The target was a DUF7673 domain-containing protein from Gammaproteobacteria.

Target sequence: MEIIINHRELAASTCIPESMKETLAVALQYCLKVAVSQDTSGARVVAQGLLSAYNGQRFQFNVSDLALLDAVLCENLLDVFRLRHLGREPHMLILNGGAVFEHLALVWGLEGQRGES

Starting antibody Fv, numbered sequentially along each chain: VH: QVQLVQSGAEVKKPGSSVKVSCKASGGSLINYLVGWVRQAPGQGLEWVGSVLFFFEAANYARKFQGRVTITADKSSNIAYMELTSLRFEDTAVYYCARTRDSDDDDLVIRNYVAFGVWGQGTTVTVSS VL: QSALTQPPSASGSPGQSVTISCTGTYNDVEDIDYVSWYQQHAGKVPKLMIFETNKRPSGVPDRFSGSKSGNTASLTVSGLQAEDEADYYCSSLDWSKQRLVFGGGTKLTVL

Predicted starting complex, target first:
């Protein structure tokens, strides 16, 4: 499966501190890889987090679910939330990002659910 | 290696539609972007649109929006481009192309589009 | 309005170097995105020569090189040979519209 990410928009952003741009780009890629390629409870939590950053009205995230993630997954997902805090919608950084995120919603059955299975 | 084989030449009347197929052999399209690029006689390459095969998600050039539909048939390994309301200016060779190979990774994350494999082209002639 | 502007023609003698430019006309302050270059001989299908601005696919001679400075990408053909006579197209993503763009093409003539 091919996903095309706009690393250059992150690099060109004036809202994102230069020291964070590579870290946030890597975090988005890592979370997408986990959510697309793994079938684990951690991948489900990461998928819910990605979807809540994509569309918070349709997909709510339970912050308590961060405790279910190992340290690496947790830090990367927090960095995706930091992208959202800095005004970047994660799906807008991806070619056909809406379709990619709607696929995650379908595969995980997360439409209208909070972050717990 | 992967080869893209397109459907044969078409002669169409103005106002009609054409649907061009692009079948891959020697490899799957599932993990790739497939693009459609046309070239009118004596002219340059013009991107018509593309489809992310796995997601069945298509993007179109502005000038074709509303007249073109690009689809992916994952089970048959075929991409299609349908262009409607044909005009004389739509006379061109239509190429399908797939993005370049990656390693045997189920997930490829890139920050560019590069078409590494091209079909032979399908000549579409619009005449009365 | 994203566009990629190439000179309509370029020429050189065998053994010389020729550089073909590809300039984005879209942004005053942003660089051109990653660029791909395609070669097309008359009557043939296009062939990818450069991807990711400066990388060569396997089988493309190292006398083809790509570079970028500001909003201009460049394809350089060194040690020019007769078979390099072809049309050359640049291509890049316009992220503002999530659409791919081709340049108008450059006809390279070997004198």
């Amino acid at each position: 499966m091919e996903i095309i990410i706009n690393h250059r928009e992150l690099a060109a952003s004036t809202c994102i501190p230069e020291s964070m741009k590579e870290t946030l780009a890597v975090a988005l890629q890592y979370c997408l890889k986990v959510a697309v390629s793994q079938d684990t409870s951690g991948a489900r939590v990461v998928a819910q987090g990605l979807l809540s950053a994509y569309n918070g009205q349709r997909f709510q995230f339970n912050v308590s679910d961060l405790a279910l993630l190992d340290a690496v997954l947790c830090e990367n997902l927090l960095d995706v939330f930091r992208l959202r805090h800095l005004g970047r919608e994660p799906h807008m950084l991806i070619l056909n990002g809406g379709a990619v995120f709607e696929h995650l919603a379908l595969v995980w059955g997360l439409e209208g659910q909070r972050g717990e299975s | 290696q992967v080869q893209l084989v397109q459907s044969g030449a078409e002669v169409k009347k103005p106002g009609s539609s054409v649907k061009v197929s692009c079948k891959a052999s020697g490899g799957s399209l599932i993990n790739y972007l497939v693009g459609w690029v046309r070239q009118a006689p004596g002219q340059g390459l013009e991107w018509v649109g593309s489809v992310l095969f796995f997601f069945e998600a298509a993007n179109y050039a502005r000038k074709f929006q509303g007249r073109v539909t690009i689809t992916a048939d994952k089970s048959s390994n075929i991409a299609y481009m349908e262009l409607t309301s044909l005009r004389f200016e739509d006379t061109a060779v239509y190429y399908c192309a797939r993005t370049r190979d990656s390693d045997d990774d189920d997930l490829v994350i890139r920050n560019y589009v590069a078409f590494g494999v091209w079909g032979q082209g399908t000549t579409v002639t619009v005449s009365s | 309005q994203s566009a990629l502007t190439q000179p309509p023609s370029a020429s050189g003698s065998p053994g010389q170097s020729v550089t073909i430019s590809c300039t984005g006309t879209y942004n005053d302050v942003e660089d051109i995105d990653y660029v791909s270059w395609y070669q097309q001989h008359a009557g043939k299908v296009p062939k990818l020569m450069i991807f990711e601005t400066n990388k060569r696919p396997s089988g493309v001679p190292d006398r083809f090189s790509g570079s970028k400075s500001g909003n201009t990408a460049s394809l350089t053909v060194s040690g020019l040979q007769a078979e390099d006579e072809a049309d050359y197209y640049c291509s890049s993503l316009d992220w503002s519209k999530q659409r791919l763009v081709f340049g108008g093409g450059t006809k390279l003539t070997v004198l």

Every structure and outcome here reflects a computed view of the interface, not a laboratory measurement.

Predicted binding after light-chain p.Asp33Trp was weaker. Both the original CDR-L1 aspartate and the tryptophan lay against target Arg8, but light-chain Asp31 lost its backbone hydrogen bond to that arginine, and light-chain Trp95 lost touch with target Ile94. A small acid probably suited the positive Arg8 better than a bulky neutral ring.

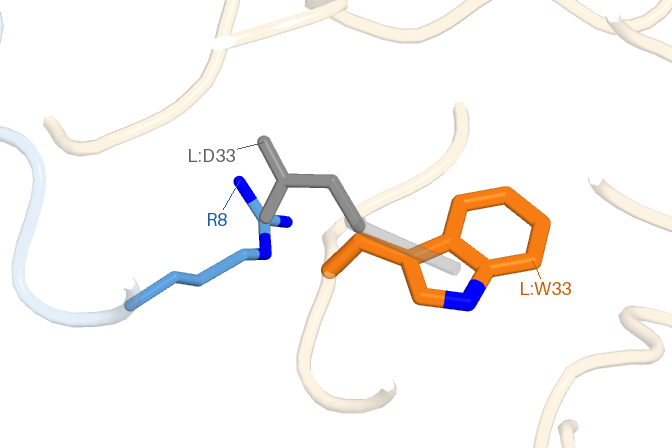
Light-chain p.Asp33Trp beside target Arg8, with the old side chain gray, the new one orange and target residues blue. Throughout, dashed lines are the polar contacts of just the one model drawn; the discussion ignores those that don't recur across predictions.

Heavy-chain p.Val108Leu + light-chain p.Leu93Asn was a large loss for predicted binding. In the parent, Val108 of CDR-H3 paired its backbone with target Met1 and Ile3, while Leu93 of CDR-L3 grazed target Ile4 and Leu95. The candidate could not be placed reliably. Losing a branched residue that favors an extended backbone, or putting an amide near hydrophobic groups, could each have been responsible.

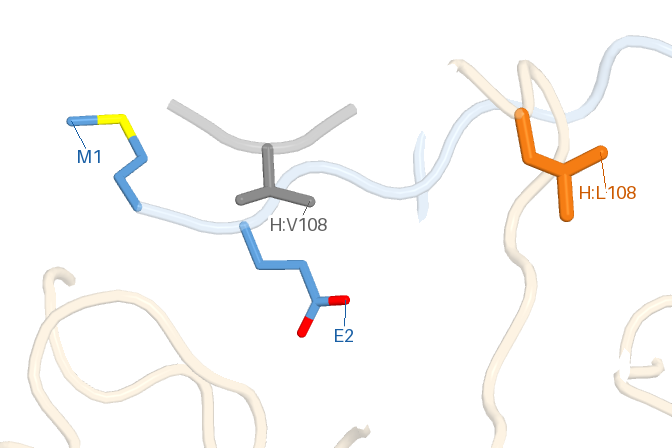
Heavy-chain p.Val108Leu laid onto the parent's pose, with target Met1 and Glu2.

For light-chain p.Gln98Glu, modelled affinity relative to the parent fell. The CDR-L3 glutamine had hydrogen-bonded to the backbone of target Ile94 and Asn96 and rested against target Leu95. Glutamate made no lasting contact, perhaps because its side chain cannot donate a hydrogen bond, although the surrounding residues may also have mattered.

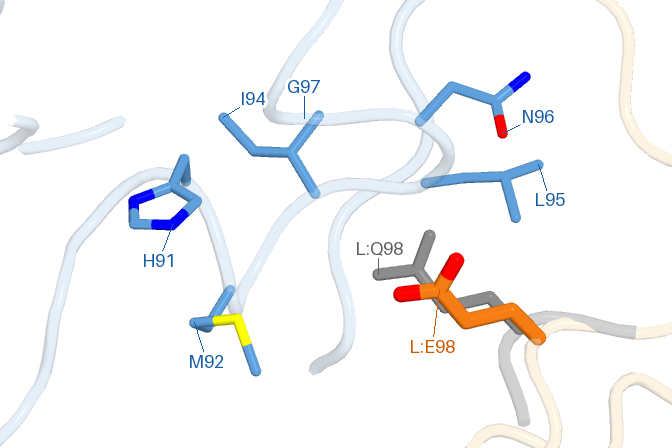
Light-chain p.Gln98Glu near target Ile94, Leu95 and Asn96.

Binding after light-chain p.Trp95Phe + p.Gln98Ile was predicted to be much weaker. Trp95 of CDR-L3 had bridged two target loops, covering Ile4 to Asn6 as well as Ile94 and Leu95, with Gln98 bonding alongside. No trustworthy pose emerged. A smaller ring and the loss of a polar side chain were both plausible causes.

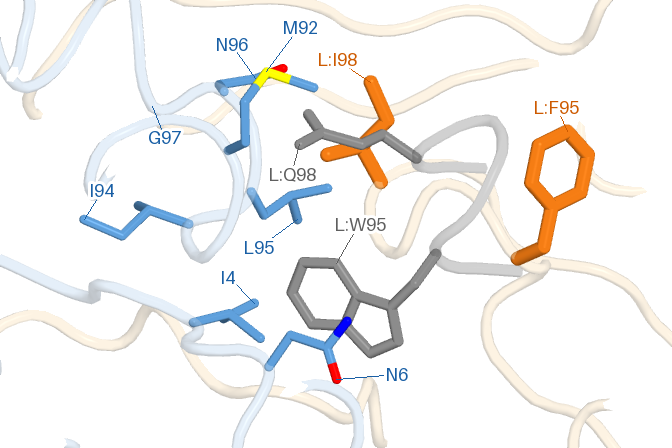
Light-chain p.Trp95Phe + p.Gln98Ile laid onto the parent's pose, with target Ile4, Asn6 and Ile94 to Asn96.

Heavy-chain p.Leu33Ile + light-chain p.Arg99Thr was a gain for predicted binding, and this candidate became the parent. In CDR-H1, Ile33 kept the backbone hydrogen bond to target Glu2 and added close contact with Glu2 and Ile4. Heavy-chain Val113 also reached Ile4. Light-chain position 99 had no persistent target contact either way. A snugger hydrophobic fit around Ile4 may have helped, but neither change was tested alone.

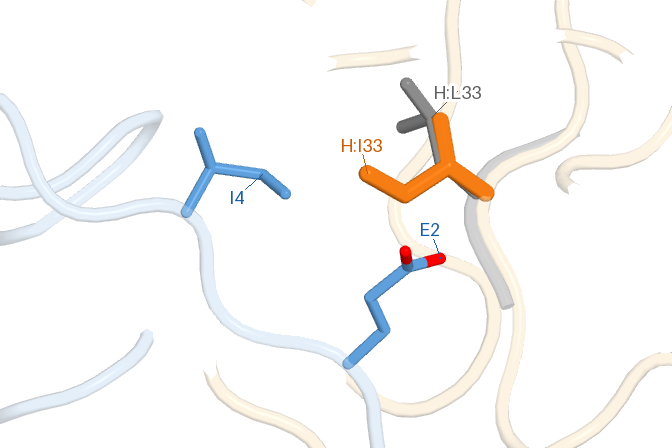
Heavy-chain p.Leu33Ile with target Glu2 and Ile4.

For heavy-chain p.Phe54Ser + light-chain p.Gln98Glu, computed affinity rose, and both changes were carried forward. In CDR-H2, Phe54 had touched target Met1 and His103, whereas serine touched Met1 and Val36. Neighboring heavy-chain Phe55 gained target Leu32 and Val36, plus a backbone hydrogen bond to His103. This time Glu98 kept contact with target Leu95 and a bond to the Asn96 backbone. The gain came despite the loss of heavy-chain Asn31's hydrogen bond to target Met1 and heavy-chain Asp104's salt bridge to target Lys33. The smaller serine may have let Phe55 settle between the target's helices, but it was never tried separately.

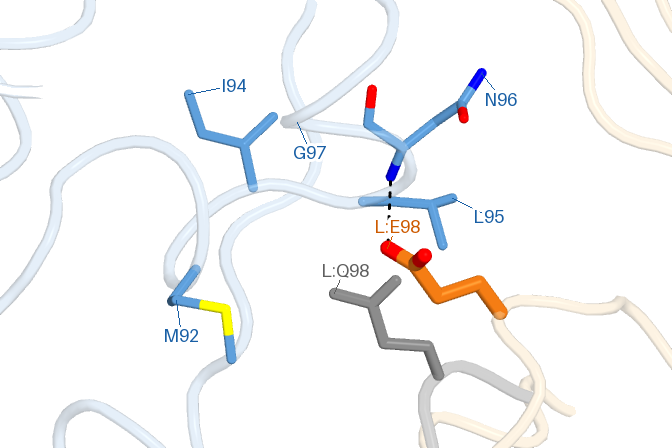
Light-chain p.Gln98Glu near target Ile94, Leu95 and Asn96.

Modelled binding after light-chain p.Lys97Glu was stronger, making this the next parent. Neither lysine nor glutamate at this CDR-L3 position engaged the target consistently, so contacts did not explain the result. The charge reversal may have acted through loop shape or longer-range electrostatics.

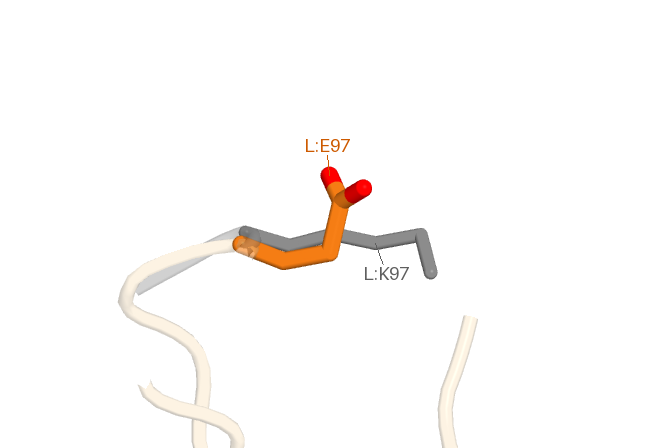
Light-chain p.Lys97Glu, with no target residue close enough to draw.

Heavy-chain p.Phe55Leu + p.Asn59Arg was a large predicted loss for binding. Phe55 had nestled among target Ile3, Leu32, Val36, Val100, His103 and Leu104. Leucine retained only Val100 and His103 of these, picking up Met1 and Ala99 instead. Arg59 leaned on target Asn96, which asparagine had only brushed, and heavy-chain Ser54 left target Met1 and Val36. CDR-H2 appeared to have slipped from its hydrophobic seat, though this pair could not apportion the cause.

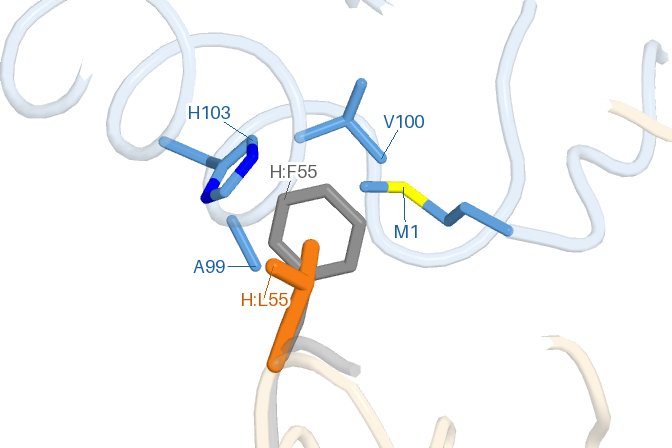
Heavy-chain p.Phe55Leu, with the parent laid onto the new pose, near target Met1, Ala99, Val100 and His103.

For heavy-chain p.Glu56Gly, expected affinity fell sharply. The CDR-H2 glutamate had rested against target His103, and glycine offered no replacement. Heavy-chain Ser54 lost target Met1 and Val36, while heavy-chain Phe55 traded target Ile3 for Met1. Glu56 probably helped position the loop, which a flexible glycine would do poorly.

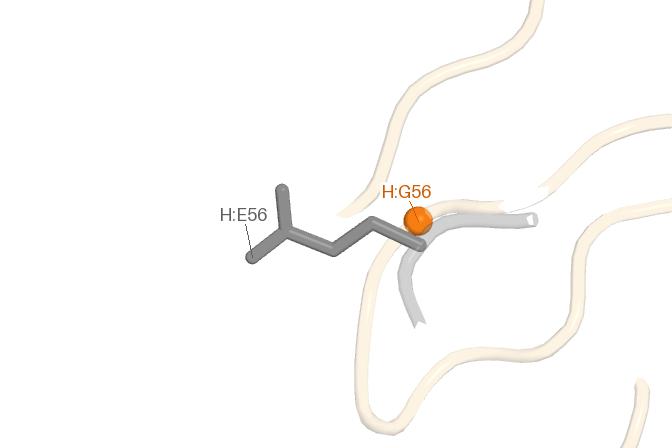
Heavy-chain p.Glu56Gly, with the parent laid onto the new pose and no target residue close enough to draw.

Predicted binding after heavy-chain p.Tyr32Phe was far weaker. Either ring at this CDR-H1 position only skimmed target Glu2, yet the pose shifted. Heavy-chain Leu52, Ser54 and Phe55 lost target Glu2, Val36 and Leu32, respectively. The hydroxyl may have supported the loop arrangement, since direct contacts did not account for so large an effect.

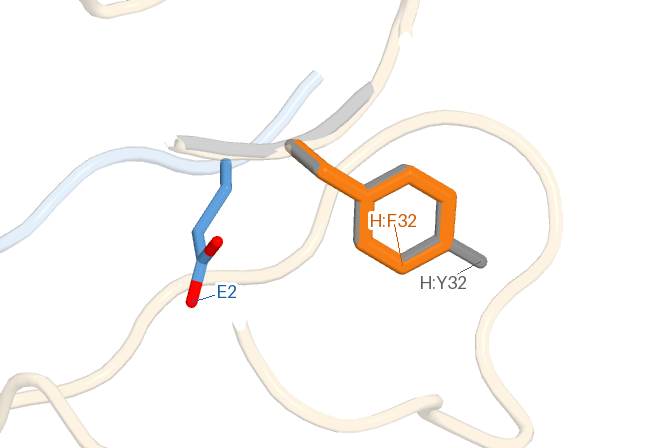
Heavy-chain p.Tyr32Phe, with the parent laid onto the new pose, near target Glu2.

Heavy-chain p.Phe55Leu alone was a loss for modelled binding. Leucine again lay against target Met1, Ala99, Val100 and His103, giving up Ile3, Leu32, Val36, Leu104 and the backbone bond to His103. The site seemed to need the reach of an aromatic ring. The drop was smaller than with p.Asn59Arg included, suggesting that the arginine had carried its own cost.

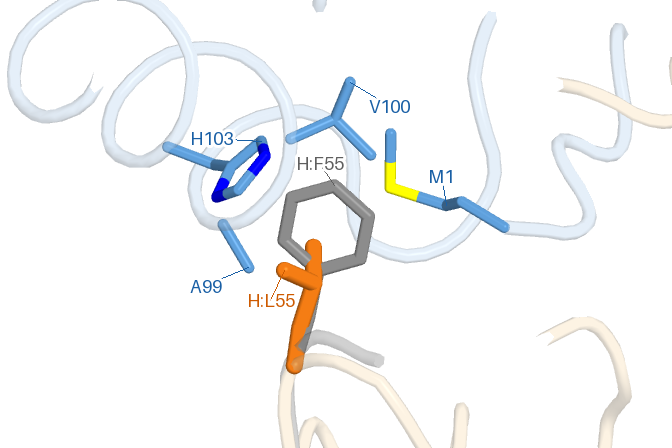
Heavy-chain p.Phe55Leu, with the parent laid onto the new pose, near target Met1, Ala99, Val100 and His103.

For heavy-chain p.Asn31Ser, computed affinity fell steeply. Serine preserved CDR-H1's backbone pairing with target Glu2 but lost asparagine's contact with target Met1. Heavy-chain Ser54 and Phe55 again left target Val36 and Leu32, and a new hydrogen bond from heavy-chain Asn59 to target Asn96 did not compensate. The longer side chain may have helped hold the target's N-terminus in place.

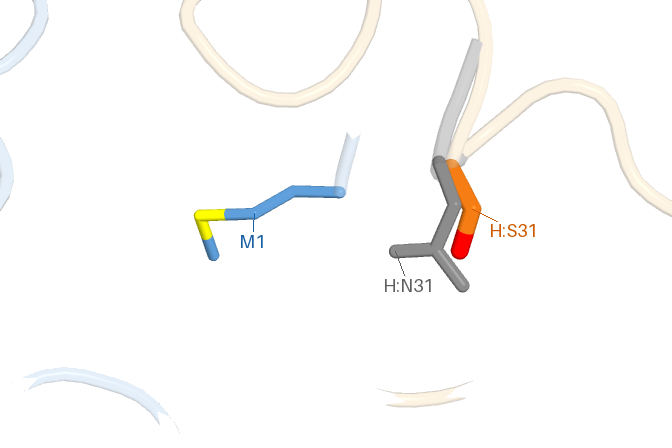
Heavy-chain p.Asn31Ser, with the parent laid onto the new pose, near target Met1.

Binding after heavy-chain p.Glu56Gln + p.Ala57His was predicted to be far weaker. Glutamine lost the glutamate's contact with target His103. Ala57 had fitted against target Ala99 and Val100, whereas histidine touched Ala99 and Asn96. Heavy-chain Ser54 also came away from target Met1 and Val36. The missing charge, crowding against the helix, or both may have displaced CDR-H2.

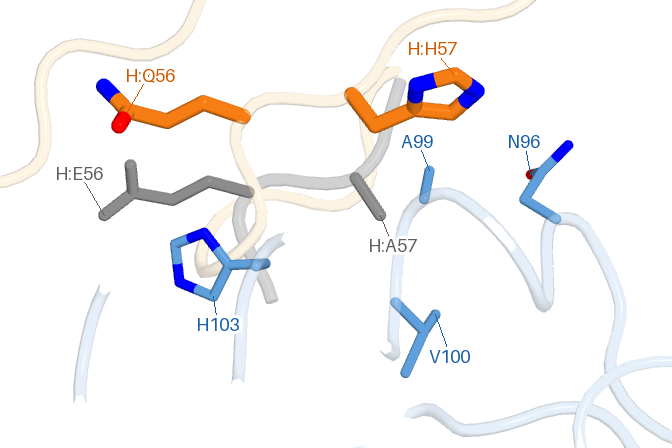
Heavy-chain p.Glu56Gln + p.Ala57His with target Asn96, Ala99, Val100 and His103.

Heavy-chain p.Leu52Phe + light-chain p.Ile32Leu was a predicted loss for binding. In CDR-H2, phenylalanine exchanged leucine's contact with target Glu2 for Ile4 and Leu95, while heavy-chain Phe55 lost target Ile3 and Leu32. In CDR-L1, Ile32's backbone hydrogen bond to target Arg8 gave way to a glancing contact. Either disruption might have outweighed the new hydrophobic contacts.

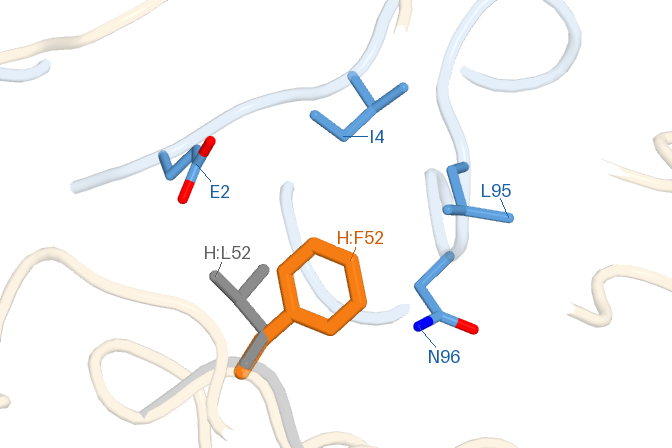
Heavy-chain p.Leu52Phe, with the parent laid onto the new pose, near target Glu2, Ile4, Leu95 and Asn96.

The best design overall carried heavy-chain p.Leu33Ile + p.Phe54Ser and light-chain p.Lys97Glu + p.Gln98Glu + p.Arg99Thr. Its interface was modelled with confidence, and its predicted binding was far stronger than the starting design's.

Final sequence: VH: QVQLVQSGAEVKKPGSSVKVSCKASGGSLINYIVGWVRQAPGQGLEWVGSVLFSFEAANYARKFQGRVTITADKSSNIAYMELTSLRFEDTAVYYCARTRDSDDDDLVIRNYVAFGVWGQGTTVTVSS VL: QSALTQPPSASGSPGQSVTISCTGTYNDVEDIDYVSWYQQHAGKVPKLMIFETNKRPSGVPDRFSGSKSGNTASLTVSGLQAEDEADYYCSSLDWSEETLVFGGGTKLTVL

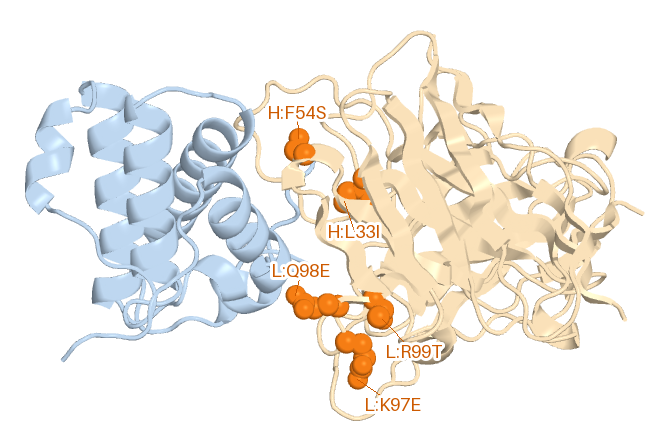
The final complex, with the target pale blue, the binder pale orange and side chains differing from the start as orange spheres.

The predictions favored a binder that gripped the target's N-terminal loop and the helical patch beside it. On the loop, heavy-chain Asn31 and Arg110 paired with the target backbone, Arg110 formed a salt bridge with target Glu2, and hydrophobic heavy-chain Ile33 and Val113 and light-chain Trp95 surrounded target Ile4. The patch around target Leu32, Val36, Val100 and His103 was best served by aromatic heavy-chain Phe55, accompanied by small Ser54 and Ala57 and acidic Glu56. Target Arg8 suited an acid at light-chain 33, and the Asn96 backbone suited a polar partner at light-chain 98.

The predictions disfavored a bulky ring at light-chain 33, trimming heavy-chain Asn31, Phe55 or Glu56, and removing the heavy-chain Tyr32 hydroxyl. Enlarging heavy-chain 52, 57, 59 or 108 also fared poorly, though only in paired changes. Above all, they argued against drawing heavy-chain Ser54 and Phe55 away from target Val36 and Leu32, even in return for new hydrogen bonds.